The target was a BIG2 domain-containing protein from Providencia, possibly a single domain of it, with the sequence: MPVSELTIDKPIATGVVGEVILLNLTLTPANASNQNATWKSSDTAKATVNTAGKVTLKAAGKVTITATVDDVTVNSVITINEKANNG

The starting design was a 91-residue minibinder with the sequence: SLKEREKKHRKQILTILESLPEFPDKQFKSAINSLMRELRKFRARPDVSPKIRRALTAIITELAIIRQKKNPRKAFKKFLKKIRKEFKKNN

Predicted complex (target, then binder):
Amino acid sequence: MPVSELTIDKPIATGVVGEVILLNLTLTPANASNQNATWKSSDTAKATVNTAGKVTLKAAGKVTITATVDDVTVNSVITINEKANNG
Amino acid sequence: SLKEREKKHRKQILTILESLPEFPDKQFKSAINSLMRELRKFRARPDVSPKIRRALTAIITELAIIRQKKNPRKAFKKFLKKIRKEFKKNN
Repeated sequence: MPVSELTIDKPIATGVVGEVILLNLTLTPANASNQNATWKSSDTAKATVNTAGKVTLKAAGKVTITATVDDVTVNSVITINEKANNG
Repeated sequence: SLKEREKKHRKQILTILESLPEFPDKQFKSAINSLMRELRKFRARPDVSPKIRRALTAIITELAIIRQKKNPRKAFKKFLKKIRKEFKKNN
């Protein structure tokens, strides 16, 4: 059964450089044959994402993480802030 | 300083709000829900002043109203223009 709908737990997220954010997907139907997602980052200098949907925040800015299952896509737009500076 | 921190927070809030227009129509309401969750987290931060907390509460309240409108994207666009103007005046 192909995926007809894909949702992501954090369409909008924020974090700090050095943090890891986990993005969880929900597939419809839940019994879809393909349970594997392909992940992409719009700017790997700002954030990378692994095959499990773990996003590593590397530099300040805004980045879009895209997940794809069976040609259905969903995005997470992540705002990344710098760590606390000198005070 | 308190004023510098509030200016920084207003900029961060605007950056988060600017994420919403990037979503397609079928994901727009769920993105509003996610945006409201992020703003509530922001409001709960111990370094957020009462002034910024009040602004966040007002924004969250308006987003709940916008979510129920016939054309939430259009309503949000108008609201975002208001927020940009208000934050510029306070910076």

The site consisted mainly of target strand residues I12 to T14, K62 and T73 to T79, together with the loop from D9 to P11. The binder met it with helix 1 (T15, I16, S19 and E22), helix 2 (S34, L35, R37 and E38) and F23 in the loop between them. All structures and binding outcomes described here were computed, and none was measured experimentally. Each mutant was made from, and compared with, the best design so far, termed the template.

Should F23Y be adopted, the first prediction indicated, the target would be held far more weakly. The binder's F23 had rested against target P11, I12, N75 and V77, whereas the mutant could not be placed reliably. Tyrosine adds only a hydroxyl, which suggested that this largely nonpolar patch had no room or partner for one at the tip of the ring.

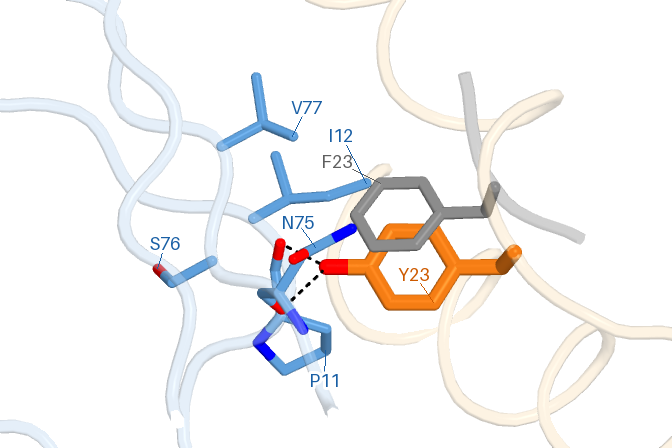
F23Y is shown beside target P11, I12, N75 and V77, with the old side chain gray, the new one orange and target residues blue. Here and below, any dashes link polar atoms that lie close in one sampled model; only those that persist from model to model count as bonds in the text.

The next mutant carried E38D. This change was predicted to hurt binding severely. On helix 2, E38 had lain against target I12 and A13 and hydrogen-bonded to both the side chain and backbone of T14. With aspartate, no dependable complex emerged. The charge was unchanged, so the shorter side chain probably lacked the necessary reach.

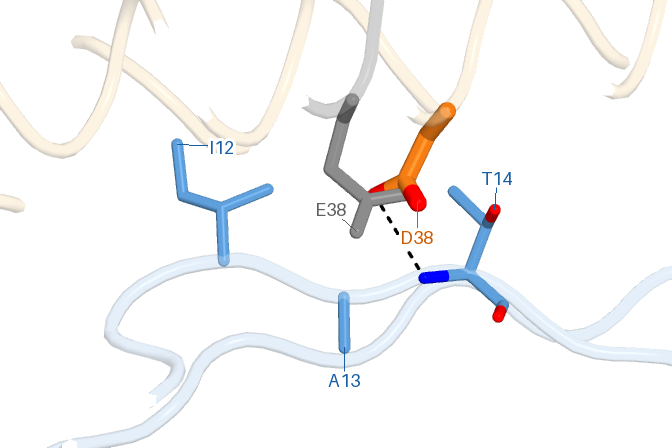
E38D is shown beside target I12, A13 and T14.

With Q27R and E38D together, the binder was predicted to grip the target far worse. Q27, on helix 2, had only grazed target T73, V74 and N75. The binding mode was again uncertain, so arginine evidently did not compensate for shortening E38, although its own effect remained unknown.

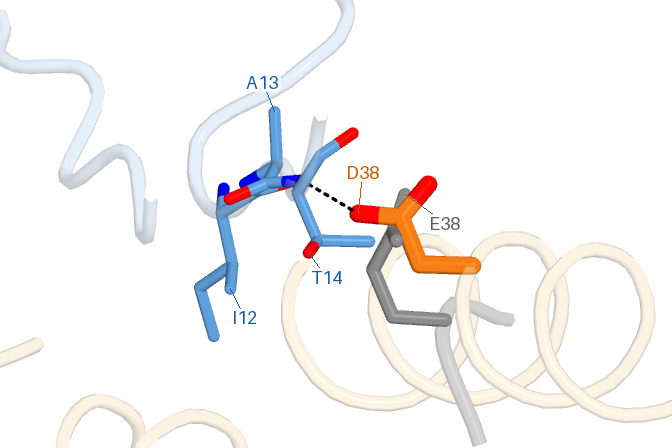
The E38D change of this pair is shown with target I12, A13 and T14.

There was reason to expect that F23W would make binding much weaker. The phenyl ring's fit against target P11, I12, N75 and V77 gave way to an ill-defined complex. Tryptophan, like tyrosine, is larger than phenylalanine, pointing to a size limit at this loop position.

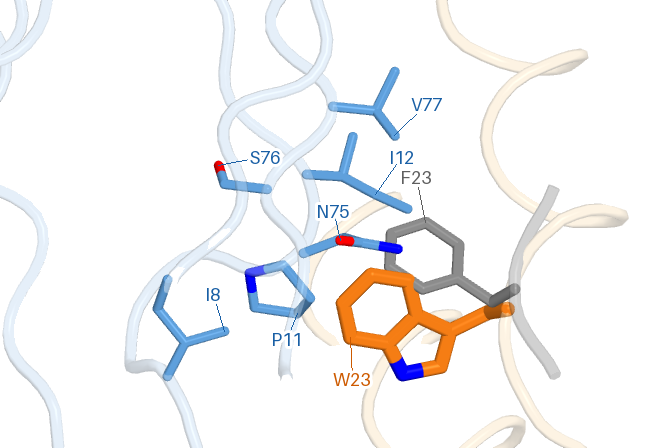
F23W is shown among target I8, P11, I12, N75 and V77.

Were T15D and E22L adopted, the target was expected to be held far more tightly, and this mutant became the template. On helix 1, position 15 exchanged contact with target T79 for a hydrogen bond from its backbone to K62. Position 22 gave up its salt bridge to K62 but stayed against V77, a natural partner for leucine. The binder also gained hydrogen bonds from S19 to target K62 and from Q27 to the backbone of target N75. Better nonpolar packing and these new bonds may have outweighed the lost salt bridge, but neither change could be credited alone.

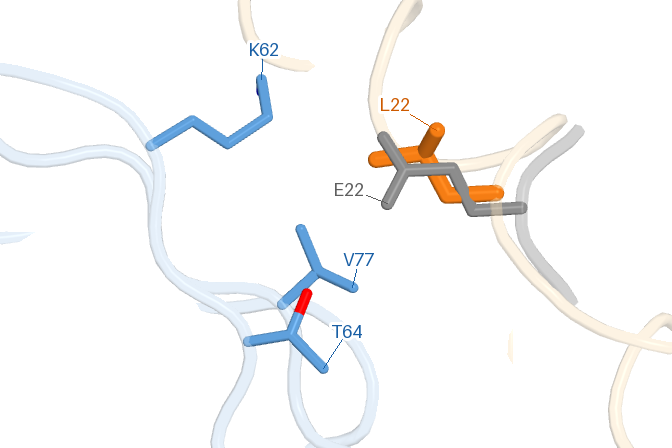
E22L is shown beside target K62, T64 and V77.

L35W came next. It was computed to impair binding greatly. L35, on helix 2, had touched target I12, and its replacement left no credible bound arrangement. The bulky indole probably could not fit where the helix met the target strand.

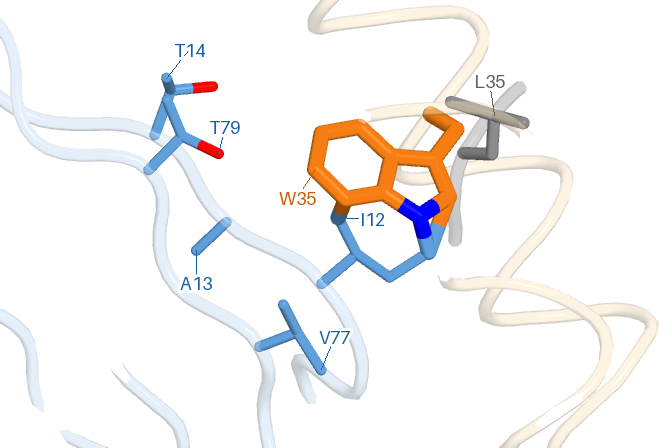
L35W is shown near target I12, A13, T14, V77 and T79.

With P24H and S34W, the modelled grip was far poorer, and the binder's placement was unresolved. P24, in the loop, had only brushed target N75, but S34 had sat against P11 and I12 and hydrogen-bonded to the I12 backbone. Tryptophan may have obstructed that close approach, although losing proline could also have loosened the loop.

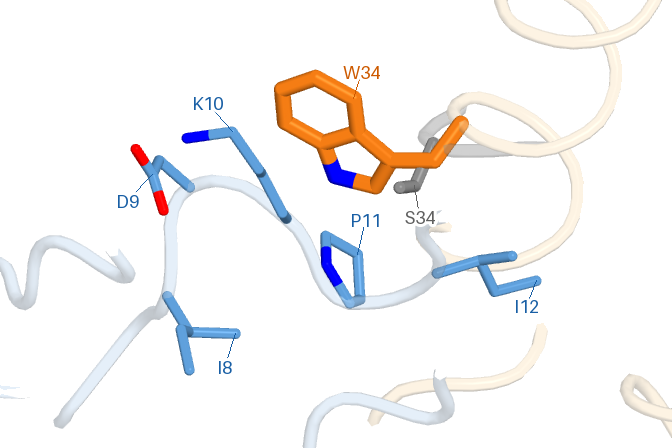
S34W is shown against target I8 to I12.

There were grounds to expect much weaker binding from S19D combined with R37W. S19 had contacted target I12 and V77 and hydrogen-bonded to K62 and T79. Aspartate kept V77 and formed a salt bridge with K62, but lost I12 and T79. Tryptophan lost the hydrogen bond from R37 to the backbone of target D9 and found no lasting contact. Either set of losses could have been responsible.

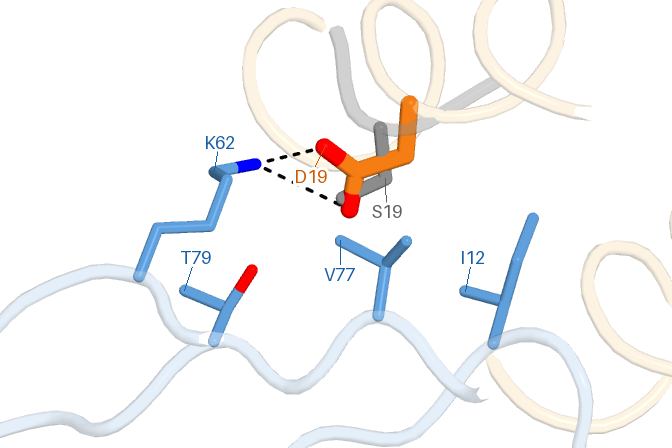
S19D is shown with target I12, K62, V77 and T79.

Should F23H and N33D be adopted, the prediction ran, the target would be held more tightly. Both were carried into the template. H23 retained contact with target P11, I12 and V77, relinquished N75 and added a hydrogen bond to the P11 backbone. Position 33, on helix 2, had no persistent target contact before or after. The smaller, hydrogen-bonding ring offered the more direct explanation, though an indirect contribution from D33 could not be excluded.

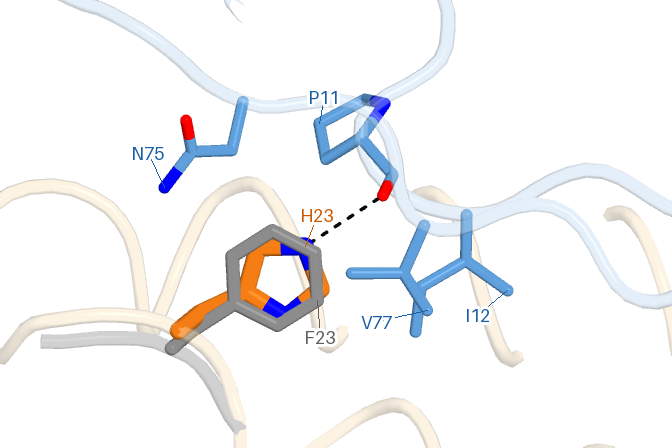
F23H is shown beside target P11, I12, N75 and V77.

The following change was A31M. It was predicted to harm binding badly. A31, on helix 2, had lightly touched target P11 and I12. Methionine settled against P11, but the binder's H23 lost target I12, and its Q27 lost both contact with V74 and the bond to the N75 backbone. The longer side chain appeared to displace its neighbours.

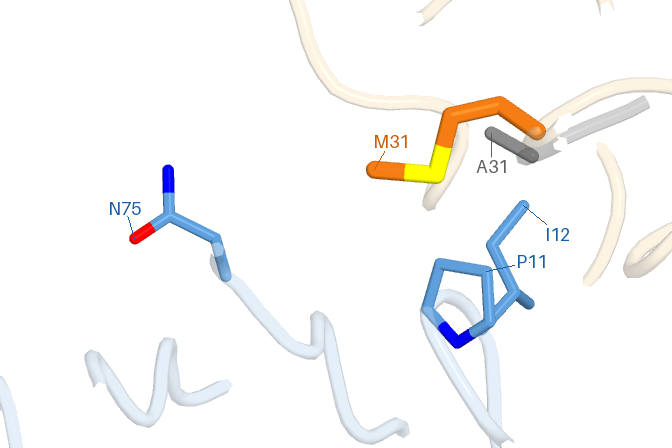
A31M is shown beside target P11, I12 and N75.

With S19Y and A31F, the binder was computed to grip far less well, and no trustworthy complex was obtained. Both original residues were small and lay near target I12, with S19 also bonding to K62 and T79. Two aromatic rings plausibly overfilled the space between the helices and the target.

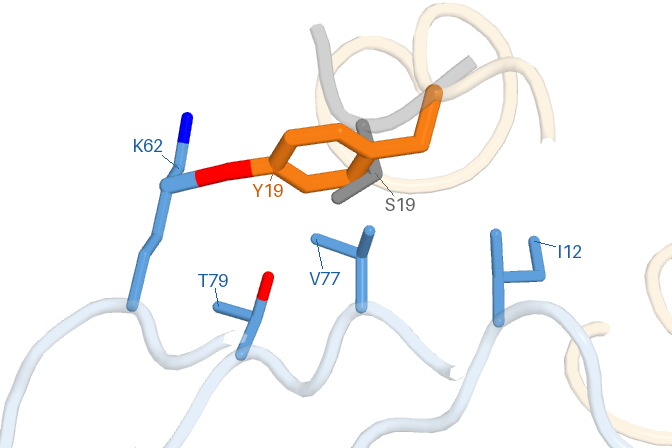
The S19Y change of this pair is shown with target I12, K62, V77 and T79.

There was reason to expect that S19D with S30L would weaken binding greatly. This time D19 kept target I12, V77 and the bond to T79, and both it and the binder's D15 formed salt bridges with K62. Position 30, on helix 2, moved from a glancing contact with target P11 to resting on T7, while Q27 ceased to pack against target N75. These contacts did not readily explain so large a decline, although partly burying a carboxylate can cost more than a salt bridge repays.

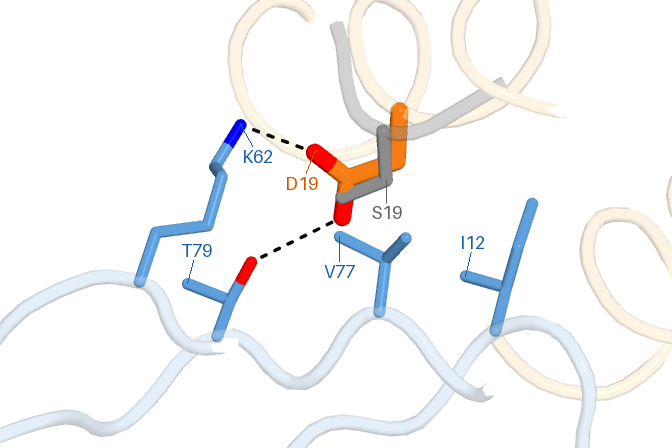
S19D is shown amid target I12, K62, V77 and T79.

Were I16V and P24V adopted, the predicted hold on the target would be far weaker. V16 still touched target T14, as isoleucine had, and position 24 lost only its marginal contact with N75. The contacts therefore explained little. Valine's poorer fit to a helix, or a loop made more flexible without proline, may have mattered.

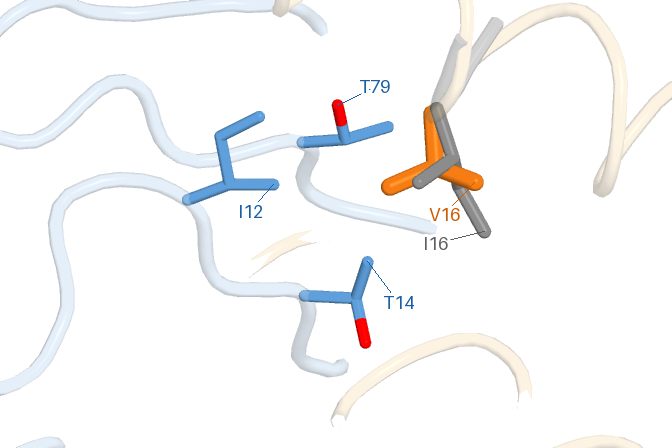
I16V is shown near target I12, T14 and T79.

The next mutant carried H23L alone. It was predicted to help binding and became the template. Leucine gave up the hydrogen bond to the backbone of target P11, but kept contact with P11, I12 and V77 and regained N75. Elsewhere, the binder's L35 lost contact with I12. A compact aliphatic side chain thus seemed to be worth more on this patch than histidine's polar bond.

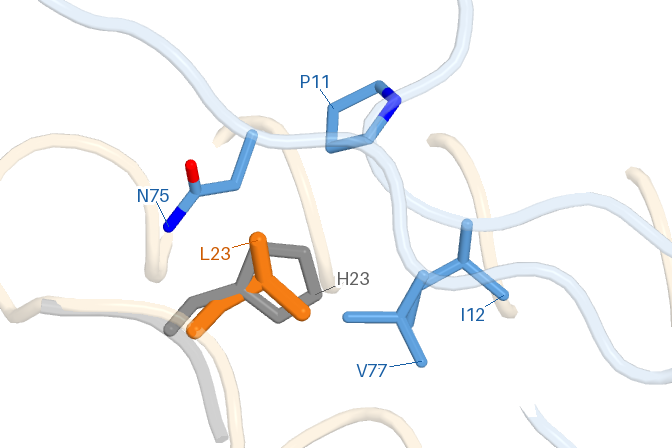
H23L is shown beside target P11, I12, N75 and V77.

With L23F and E38K, the predicted grip was much worse, and the binder had no well-defined position. The first change returned a ring to the patch around target P11 and V77. The second reversed the charge of a residue that had lain along I12 to T14 and bonded to T14. Lysine cannot accept hydrogen bonds as glutamate does, but both changes may have contributed.

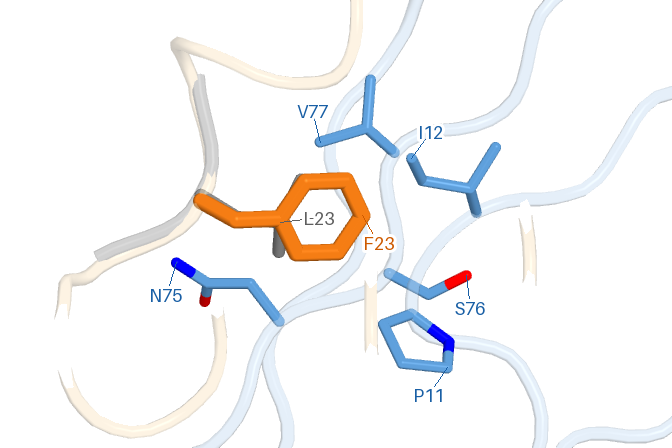
L23F is shown laid onto the earlier design's pose, with target P11, I12, N75 and V77.

There was cause to expect much weaker binding from S19Y alone. Serine's contacts with target I12 and V77 and its bonds to K62 and T79 gave way to a complex that could not be modelled with confidence. Tyrosine was therefore disruptive even without A31F, probably through its bulk.

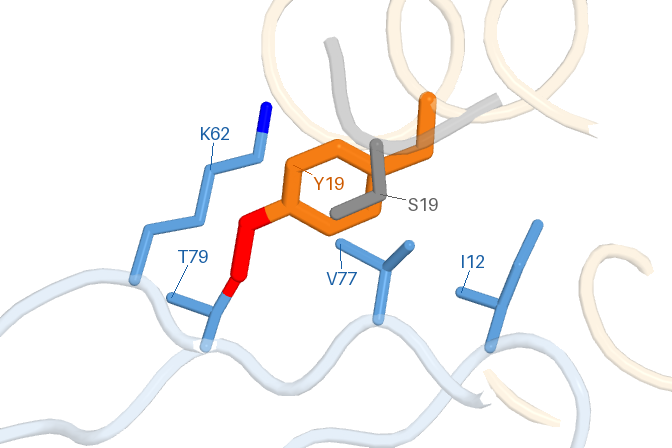
S19Y is shown beside target I12, K62, V77 and T79.

Should K26R and Q27F be adopted, the computation suggested, the target would be held much more loosely. On helix 2, R26 preserved lysine's hydrogen bond to the backbone of target T73. F27 still touched V74, but lost glutamine's contact with N75 and the bond to its backbone. Removing an amide suited to the target strand seemed the likelier cause, though the changes were not separated.

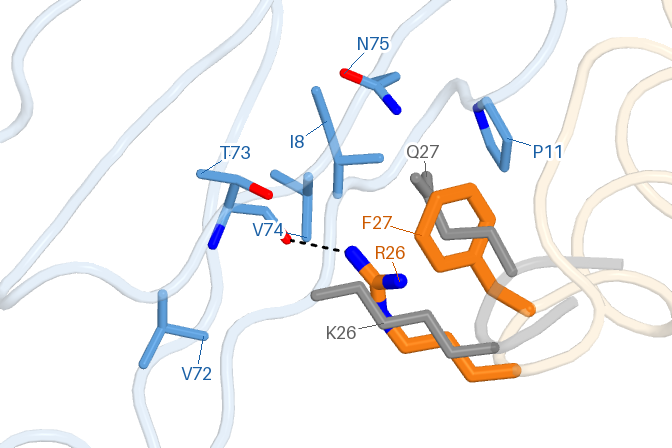
Q27F and K26R are shown with target I8, P11 and V72 to N75.

Another mutant combined D15H with L23F. The pair was predicted to hurt binding markedly. H15 kept the bond from its backbone to target K62, and F23 touched the same residues as leucine. However, the binder's L20 and A31 lost contact with target I12, while L35 regained it. The ring may have shifted the packing around I12, and removing a negative charge near K62 may also have counted.

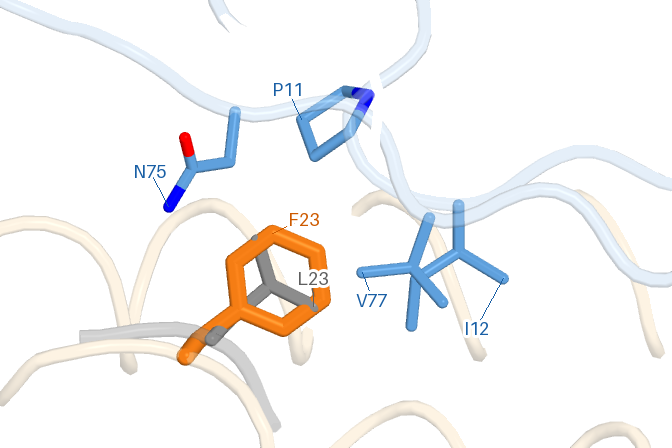
L23F is shown beside target P11, I12, N75 and V77.

With S19N and E38G, the binder was expected to grip far worse. N19 retained serine's contacts, including the bonds to target K62 and T79. Glycine, by contrast, kept none of glutamate's contacts with I12, A13 and T14, and the binder's S34 no longer packed against I12. These losses, and glycine's tendency to destabilise helices, pointed to E38G without clearing S19N.

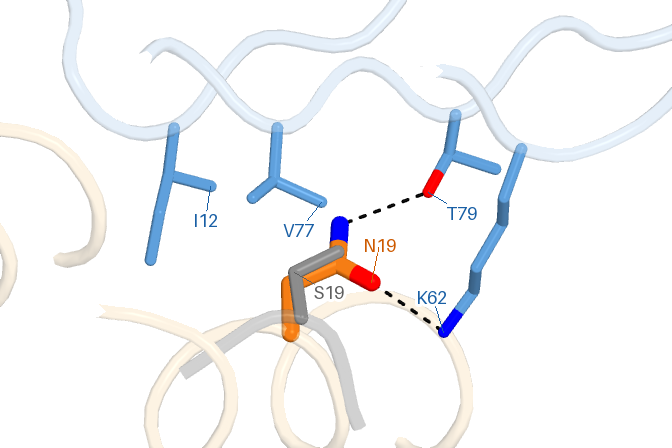
S19N is shown beside target I12, K62, V77 and T79.

The best design overall was the template produced by H23L, which differed from the start by T15D, E22L, F23L and N33D. It was predicted to bind far better than the starting design, through a confidently modelled interface, and had the sequence: SLKEREKKHRKQILDILESLPLLPDKQFKSAIDSLMRELRKFRARPDVSPKIRRALTAIITELAIIRQKKNPRKAFKKFLKKIRKEFKKNN

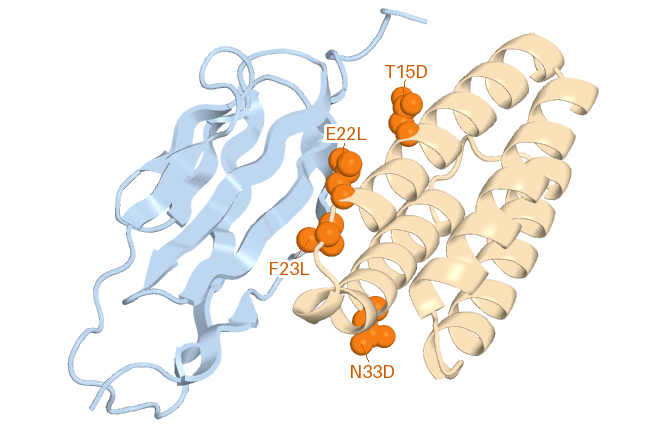
The final complex is shown with the target pale blue, the binder pale orange and the side chains that differ from the start as orange spheres.

Taken together, the predictions favoured a binder that covered the nonpolar patch of target P11, I12 and V77 with compact side chains. Leucine served best among the residues tried at binder position 23, supported by L20 against target I12 and L22 against V77, although the benefit of L22 was seen only together with D15. Small residues were preferred where the helices approached closely, namely alanine at binder position 31, serine at 19 and, on weaker evidence, serine at 34.

Around this core, the favoured design made hydrogen bonds from S19 to target K62 and T79, from the full-length glutamate at 38 to target T14, and from K26, Q27, S34 and R37 to the target backbone. The changes most clearly to be avoided were tyrosine or tryptophan at binder position 23, added bulk at 19, 31 or 35, and shortening of E38. Mutants with extra salt bridges to target K62 brought no predicted gain, suggesting that close fit and well-placed hydrogen bonds mattered more to this target than added charge pairs.